User: The target is a DUF2442 domain-containing protein from Bdellovibrionales. What site does this antibody Fv address?

Target: MIEGAELIEVESVVAEENQTLIVQFNNGQKKKVDLSSLLKNPPPVFAALREANEFKKVSVNPVGGIQWACGADLSAEYLLSA

Starting Fv: VH: QVQLQESGPGLVKPSETLSLTCTVSGGGSSIFSLNWGWIRQPPGKGLEWIGSIYHFGRTDYNPSLKSRVTISVDTSKNQFSLKMNSMTAADTAVYYCARLALLYGKGSPTPLSAAFDYWGQGTLVTVSS VL: QSALTQPPSVSGAPGQRVAISCTGSSANIGAGNLVHWYQQLPRTAPKLLIYGSNKRPSGVPDRFSGSQSGTSASLVITGLQPEDEADYFCQSWDDSLKAWVFGTGTKVTVL

Predicted starting complex, target first:
């Protein structure tokens, strides 16, 4: 089966309340991603994201994923599968 | 730009264990959220997939090698590693680490395929007494 | 034995068109599994050239194109350049071997 498969990238990201993101992907998917489980017992670089002010500082990064000002990042593949 | 660099011994004795590390730098990417693989190439020959490790923790190994291969990730060091037991002369090759990128169809959350989109420079491992 | 077979070599003069076949089976390409292509310049690591059968990563010139049909895939280079002299490998998933498989490789020589 031949399909128009594409490498996945984030086109836009917006932080919402309750540790949730709204993510638009280049394959046409729009997804509400709940990161509360990740942030319940986070890796050290993610610990700052428990604070709402830090969580809001998210943007698309140059490699097609997302990043926060604190240094945390997540890939498009992770976000789509979450 | 994401950069990958293999490190480890260039010479391994027969029956011993190969241990290689791939250090990921640049681009600001956390390795726990990405997918990685190991590929080898005997001198003057083609490419062989050894195995992959995915951000959700699953490993896949080439069944022909699975009994003696382990791939792991150390997120604190931005590294992933290959261990291969019981090395023989047939295992002499250039070993590459690479990033595995998943491909998705339109509107689908299920990956259709995967390709290796960034490669390290490779490291020659010779198995000899 | 190799699940994906390629001609050992092809050649062309600068500006010409060359095509590289990747012949598989019902267990891989014939199962609808997508084909990727890699270019390996002398003494360097492979570089992703074509993914998802026919897509080019950023930075790959449009003179490289890919296709697949049935149990086979093809890489076409138009306007052949001296810097295209390299080995080229196809890749697909094989349902029987439960492994990523690479083709046998094709050396492109620019005359």
């Amino acid at each position: 089966m031949i399909e128009g498969a594409e490498l996945i990238e984030v086109e836009s990201v917006v932080a919402e309340e309750n540790q949730t993101l709204i993510v638009q992907f280049n394959n046409g998917q729009k997804k509400k991603v709940d990161l509360s489980s990740l942030l319940k017992n986070p890796p050290p670089v993610f610990a700052a994201l428990r604070e709402a002010n830090e969580f809001k500082k998210v943007s698309v990064n140059p490699v097609g994923g997302i990043q926060w000002a604190c240094g945390a990042d997540l890939s498009a593949e992770y976000l789509l599968s979450a | 730009q994401v950069q990958l660099q293999e490190s480890g011994p260039g010479l391994v004795k027969p029956s011993e264990t190969l241990s290689l590390t791939c250090t990921v730098s640049g681009g600001g990417s956390s390795i726990f959220s990405l997918n990685w693989g190991w590929i080898r190439q005997p001198p003057g020959k083609g490419l062989e997939w050894i195995g992959s490790i995915y951000h959700f923790g699953r490993t896949d190994y080439n069944p022909s090698l699975k009994s003696r291969v382990t791939i792991s990730v150390d997120t604190s060091k931005n590294q992933f590693s290959l261990k291969m037991n019981s090395m023989t002369a047939a295992d002499t090759a250039v070993y590459y680490c690479a990033r595995l990128a998943l491909l998705y169809g339109k509107g689908s959350p299920t990956p259709l395929s995967a390709a290796f989109d960034y490669w390290g420079q490779g490291t020659l491992v010779t198995v000899s007494s | 034995q190799s699940a994906l077979t390629q001609p050992p070599s092809v050649s062309g003069a600068p500006g010409q068109r060359v095509a590289i076949s990747c012949t598989g089976s019902s267990a891989n390409i014939g199962a609808g599994n997508l084909v990727h292509w890699y270019q390996q310049l002398p003494r360097t690591a492979p570089k992703l050239l074509i993914y998802g059968s026919n897509k080019r990563p950023s930075g790959v010139p449009d003179r490289f194109s890919g296709s697949q049909s049935g149990t086979s895939a093809s890489l076409v280079i138009t306007g052949l350049q001296p810097e295209d002299e390299a080995d080229y490998f196809c890749q697909s998933w094989d349902d029987s071997l439960k492994a990523w498989v690479f083709g046998t490789g094709t050396k492109v020589t620019v005359l």

Model: The site spans the target's N-terminal loop, the loop at N27, and a stretch running from strand residues D73 and L74 into a helix bearing E77, Y78 and L80. VH supplies most of the contacts, while VL meets the N-terminal loop. Every structure and binding effect described here is a computed prediction, not a measurement.

Numbering is sequential along each chain. Antibody residues carry a VH or VL label, and unlabelled residues belong to the target. Each variant is compared with the incumbent, the best design so far.

User: What does VH H55W do?

Model: It is predicted to be tolerated, and the starting design stays the incumbent. In CDR-H2, histidine rests against E77 and Y78, whereas tryptophan meets Y78 and S81. The larger ring seems to trade one helix contact for another without net benefit.

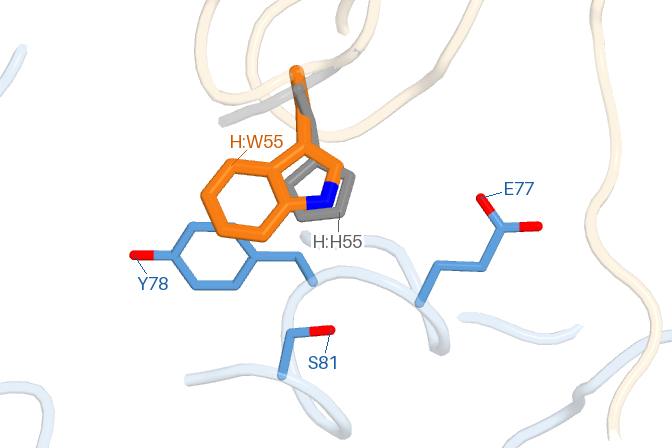
VH H55W is shown with the old side chain gray, the new one orange, and target E77, Y78 and S81 blue. Each close-up shows one of several predicted models, with close polar atoms joined by dashes; the description keeps to bonds found in a majority of the models.

User: What about VH L34I with VL P57R and VL K98N?

Model: Predicted binding is essentially unchanged, so none is kept. In CDR-H1, isoleucine only grazes S75, where leucine packs against it. Neither VL position makes lasting contact with the target before or after.

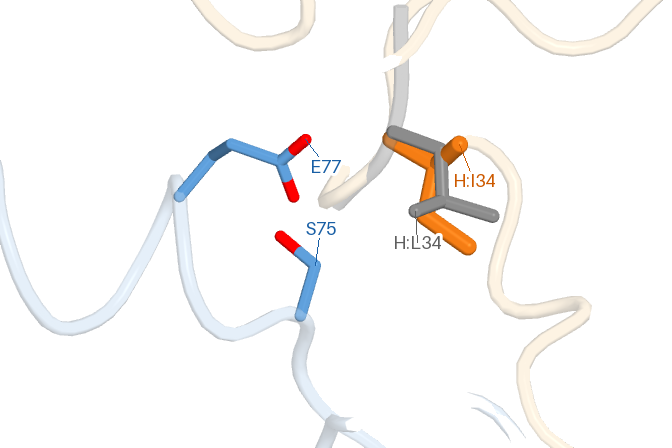
VH L34I is shown with target S75 and E77.

User: And VH G107N?

Model: This substitution is predicted to boost binding and joins the incumbent. Glycine and asparagine make the same backbone hydrogen bond from CDR-H3 to N27, so the local contact does not explain the gain. Elsewhere, VH H55 gains a hydrogen bond to S81 and VL L34 reaches I2, suggesting an indirect effect.

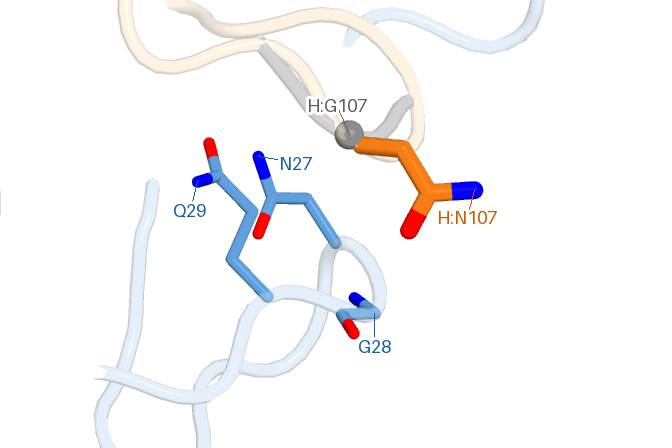
VH G107N is shown with target N27, G28 and Q29.

User: How does nearby VH G105H fare?

Model: It is predicted to diminish binding and is dropped. Glycine's backbone hydrogen bond to N27 gives way to a histidine bond to the E3 backbone, and VH S108 also loses its bond to N27. Glycine's small size or flexibility may help the loop settle there.

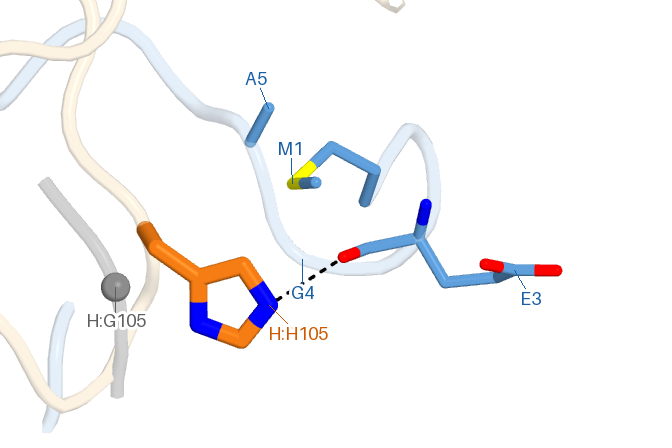
VH G105H is shown with target M1, E3, G4 and A5.

User: What happens with VH H55P?

Model: Proline is predicted to be advantageous and is carried forward. It keeps histidine's packing against Y78 but gives up the hydrogen bond to S81. The contacts offer no clear reason for the gain, though proline's constrained backbone may steady CDR-H2.

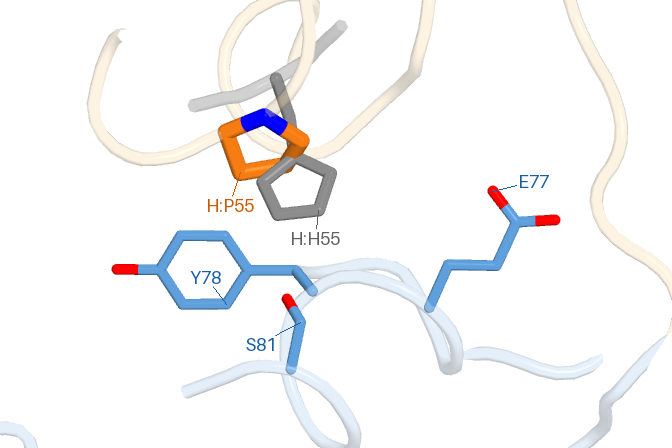
VH H55P is shown with target E77, Y78 and S81.

User: And VH L102P, in CDR-H3?

Model: It is predicted to be damaging, so the incumbent stands. Packing against E77 survives, but the backbone hydrogen bond to it disappears, as does one from VH N35. Proline has no amide hydrogen to offer the carboxylate, which plausibly costs binding in this background.

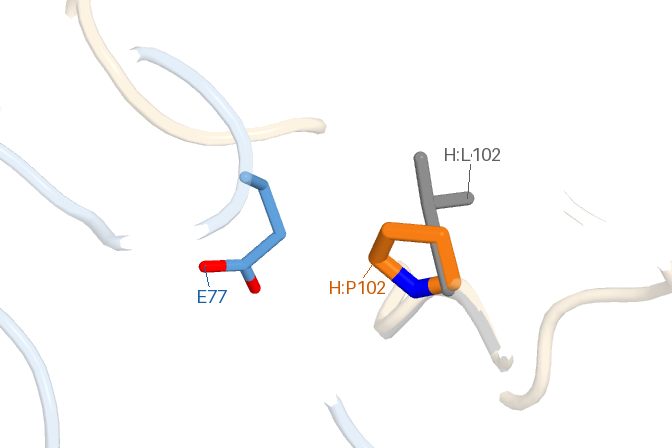
VH L102P is shown with target E77.

User: What about combining VH S30R, VH F32I and VH L112F?

Model: The variant is predicted to diminish binding sharply and is discarded. In CDR-H1, arginine reaches V45 and G71 but loses serine's side-chain hydrogen bonds to D73. VH F32 nestles among L38, P43, F46, L74 and Y78, whereas isoleucine retains only F46. VH position 112 in CDR-H3 stays peripheral. Either CDR-H1 loss could matter, but this variant cannot separate them.

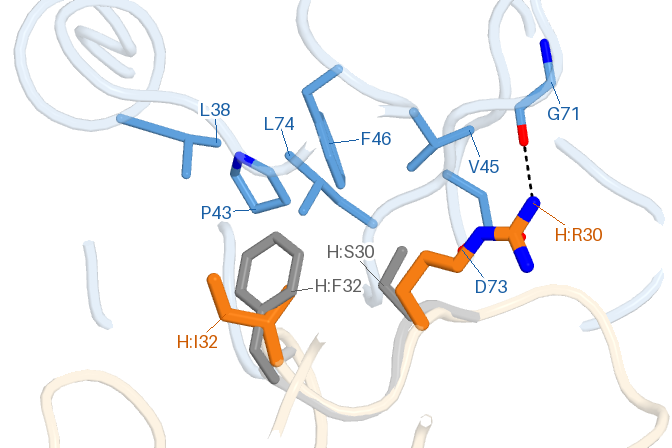
VH F32I and VH S30R are shown with target L38, P43, V45, F46, G71, D73 and L74.

User: What does VH L34P do?

Model: It is predicted to diminish binding, and leucine stays. Both residues merely brush S75. VH L102 gains a backbone bond to I8, but VH F56 loses A82 and VH P109 loses Q29, so the cost may come from shifts in neighbouring loops.

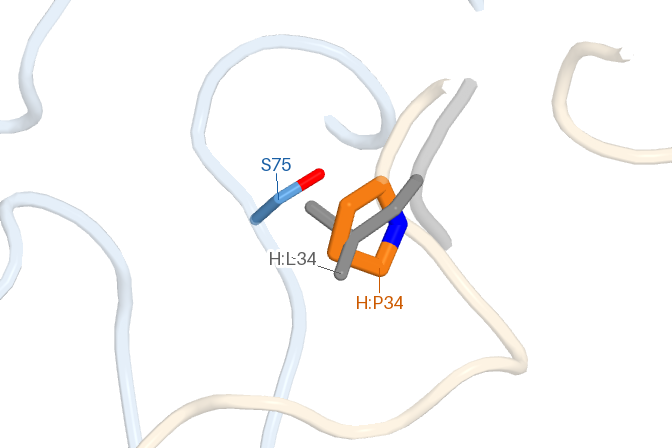
VH L34P is shown with target S75.

User: And VH L112T?

Model: Threonine is predicted to be tolerated, without displacing the incumbent. Leucine skims M1 and A5, and threonine only A5, so there is probably little hydrophobic contact to lose.

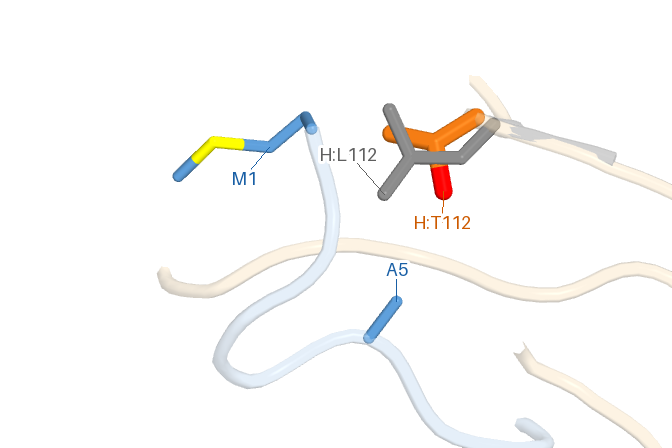
VH L112T is shown with target M1 and A5.

User: How does VH N107S compare?

Model: It is predicted to be damaging, so asparagine remains. The backbone bond to N27 persists, and VH L112 even gains packing against A5. The predictions favor asparagine over both glycine and serine, for reasons the contacts do not reveal.

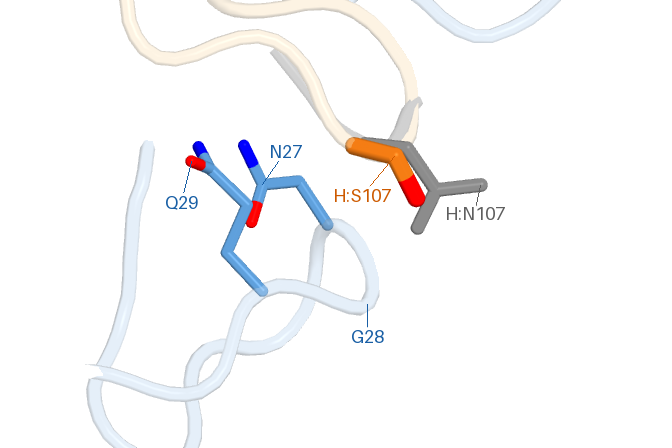
VH N107S is shown with target N27, G28 and Q29.

User: What about VH Y104L?

Model: This CDR-H3 substitution is predicted to be highly damaging and is not kept. Leucine preserves tyrosine's backbone bond to E6 and its packing against I8 and L80, and also touches N27. However, VH N35 and VH L102 lose their hydrogen bonds to E77. The aromatic ring may position the surrounding interface in a way leucine cannot.

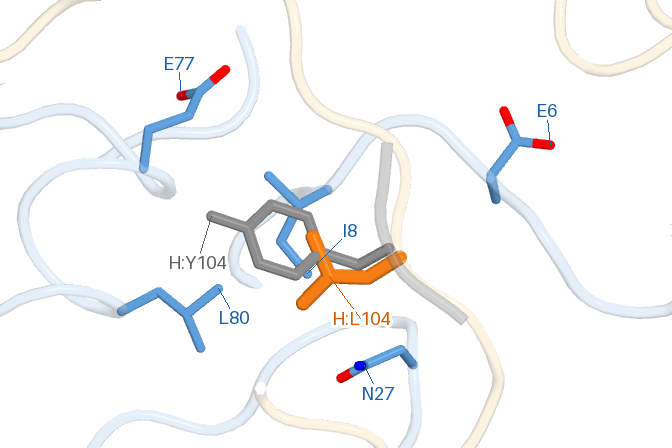
VH Y104L is shown with target E6, I8, N27, E77 and L80.

User: And VH G28F, VH L34P and VH L102P together?

Model: The combination is predicted to boost binding, and all three enter the incumbent. In CDR-H1, VH F28 packs against V63, which glycine scarcely reaches, and VH P34 settles onto S75. VH P102 again loses the hydrogen bond to E77, but now packs against I8 and bonds to its backbone. VH S29 adds hydrogen bonds to G71 and D73.

Each proline alone is predicted to be damaging, so either the phenylalanine outweighs them or the substitutions cooperate. Without VH G28F in isolation, the credit belongs to the set.

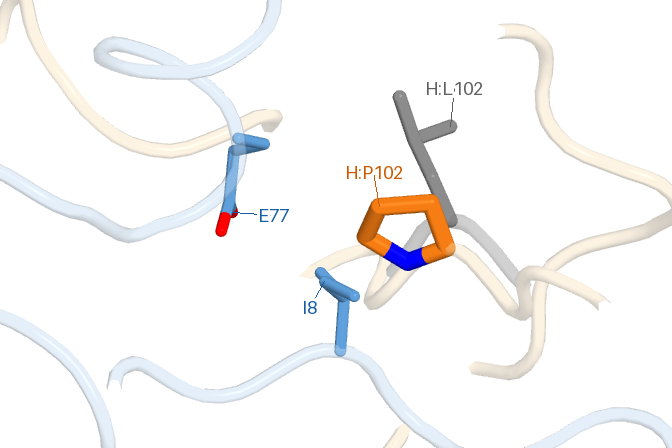
VH L102P is shown with target I8 and E77.

User: What does VH F32W do?

Model: Tryptophan is predicted to be tolerated, and the incumbent keeps phenylalanine. Both rings contact L38, P43, F46, L74 and Y78. This hydrophobic patch apparently accepts a larger aromatic without rewarding it.

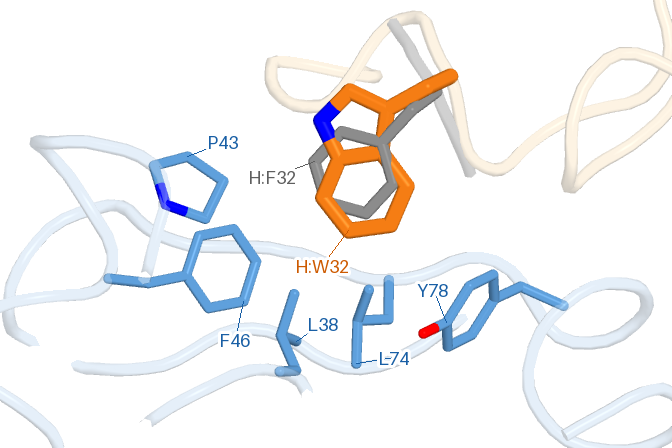
VH F32W is shown with target L38, P43, F46, L74 and Y78.

User: What about VH G105T and VH N107L with VL Y51D?

Model: Together they are predicted to diminish binding greatly, and none is retained. In the incumbent, both VH positions bond to N27 through their backbones, while framework residue VL Y51 bonds to E6 and lies against L7. The variant cannot be placed reliably on the target, so its contacts are unknown. Aspartate might repel E6, but no single substitution can be blamed.

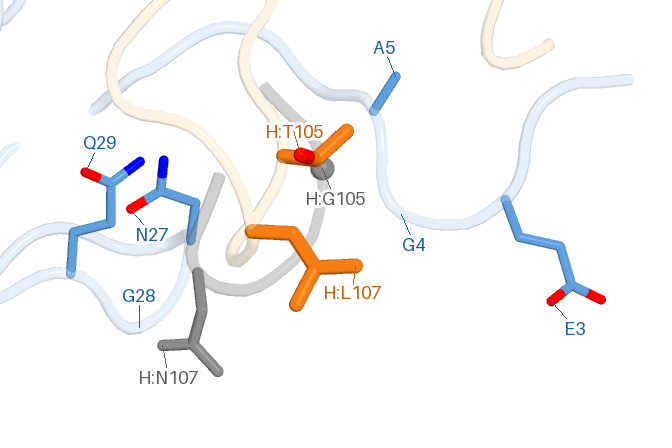
VH G105T and VH N107L are shown with target E3, G4, A5, N27, G28 and Q29.

User: And VH S30R alone?

Model: It is predicted to be severely damaging, so serine stays. Arginine keeps the backbone bond to D73 and reaches V45 and G71, but the bonds from serine's hydroxyl to D73 vanish, and VH S29 loses its bond to G71. A small, well-placed hydroxyl seems to suit this aspartate better than a long, positively charged side chain. This could also account for the earlier loss alongside VH F32I, whose own cost remains uncertain.

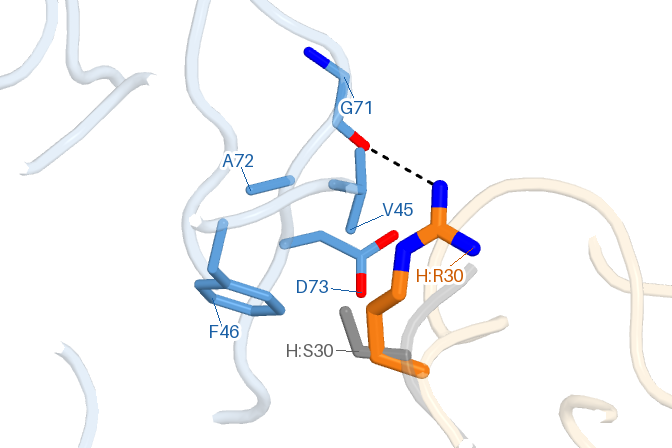
VH S30R is shown with target V45, F46, G71, A72 and D73.

User: How does VH F56A fare?

Model: Alanine is predicted to diminish binding steeply, leaving the incumbent in place. The CDR-H2 phenylalanine covers Y78, S81 and A82, while alanine has no persistent contact. A methyl group is presumably too short to reach the end of the helix.

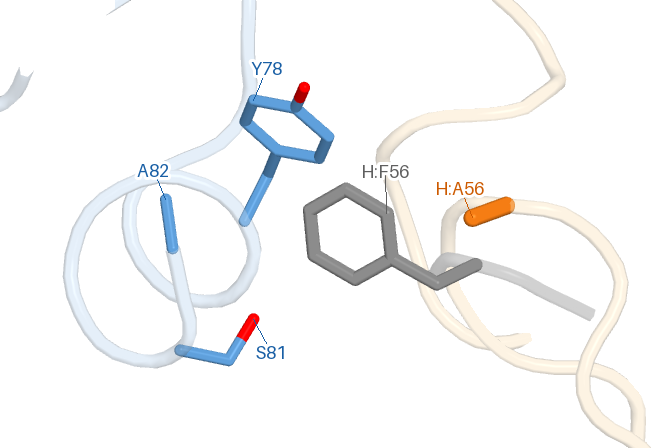
VH F56A is shown with target Y78, S81 and A82.

User: What happens with VH S33D?

Model: It is predicted to be very damaging and is set aside. This CDR-H1 serine fits against L74 and Y78 and hydrogen-bonds to S75. Aspartate instead puts a negative charge near D73. The Fv shifts, and VH S29 loses its side-chain bonds to G71 and D73. Charge repulsion is the likely cause.

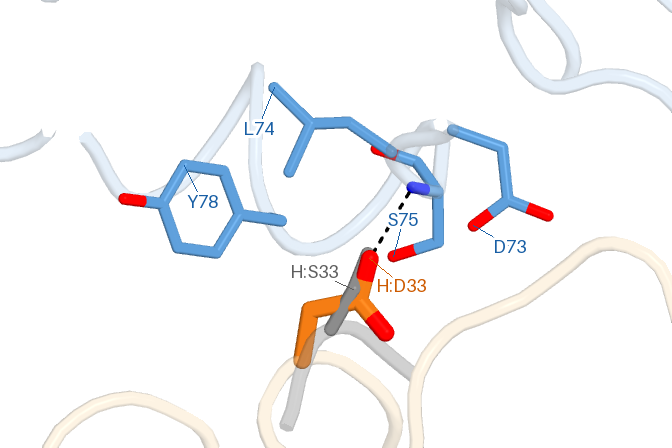
VH S33D is shown with target D73, L74, S75 and Y78.

User: Which design is best overall?

Model: It is the incumbent carrying VH G28F, VH L34P, VH H55P, VH L102P and VH G107N, with VL unchanged. It is predicted to bind far better than the start, and its interface is modelled with confidence.

Final Fv: VH: QVQLQESGPGLVKPSETLSLTCTVSGGFSSIFSPNWGWIRQPPGKGLEWIGSIYPFGRTDYNPSLKSRVTISVDTSKNQFSLKMNSMTAADTAVYYCARLAPLYGKNSPTPLSAAFDYWGQGTLVTVSS VL: QSALTQPPSVSGAPGQRVAISCTGSSANIGAGNLVHWYQQLPRTAPKLLIYGSNKRPSGVPDRFSGSQSGTSASLVITGLQPEDEADYFCQSWDDSLKAWVFGTGTKVTVL

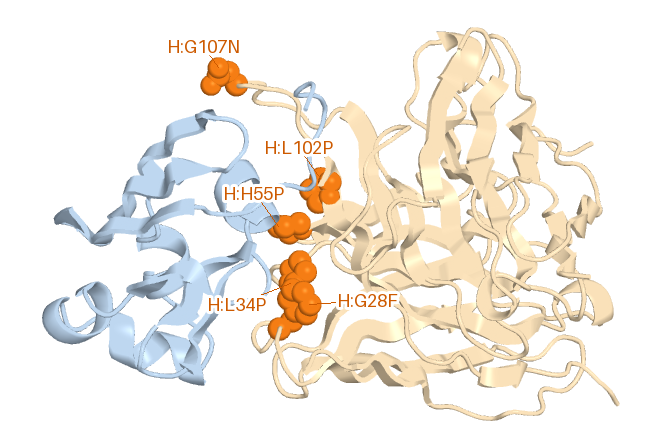
The final complex is shown with the target pale blue, the binder pale orange, and side chains that differ from the start as orange spheres.

User: What does this target want from a binder?

Model: The predictions favor small hydroxyl side chains along D73 to S75, supplied by VH S30 and VH S33. Around them they favor aromatics: phenylalanine or tryptophan at VH 32 for the hydrophobic patch, VH F56 against the helix end, and VH Y104 beside I8 and L80.

CDR-H3 holds E6, I8 and N27 largely through backbone hydrogen bonds, with glycine preferred at VH 105 and asparagine at VH 107. In the final model, VH R99 forms a salt bridge with E77, while VL Y51 and VL K55 meet the N-terminal loop, though no variant isolates their contributions. Proline is favored at VH 55, but at VH 34 and VH 102 it is supported only as a pair accompanied by VH F28.

The predictions argue against negative charge beside D73, arginine at VH 30, histidine at VH 105, and trading the rings at VH 56 or VH 104 for smaller aliphatic side chains.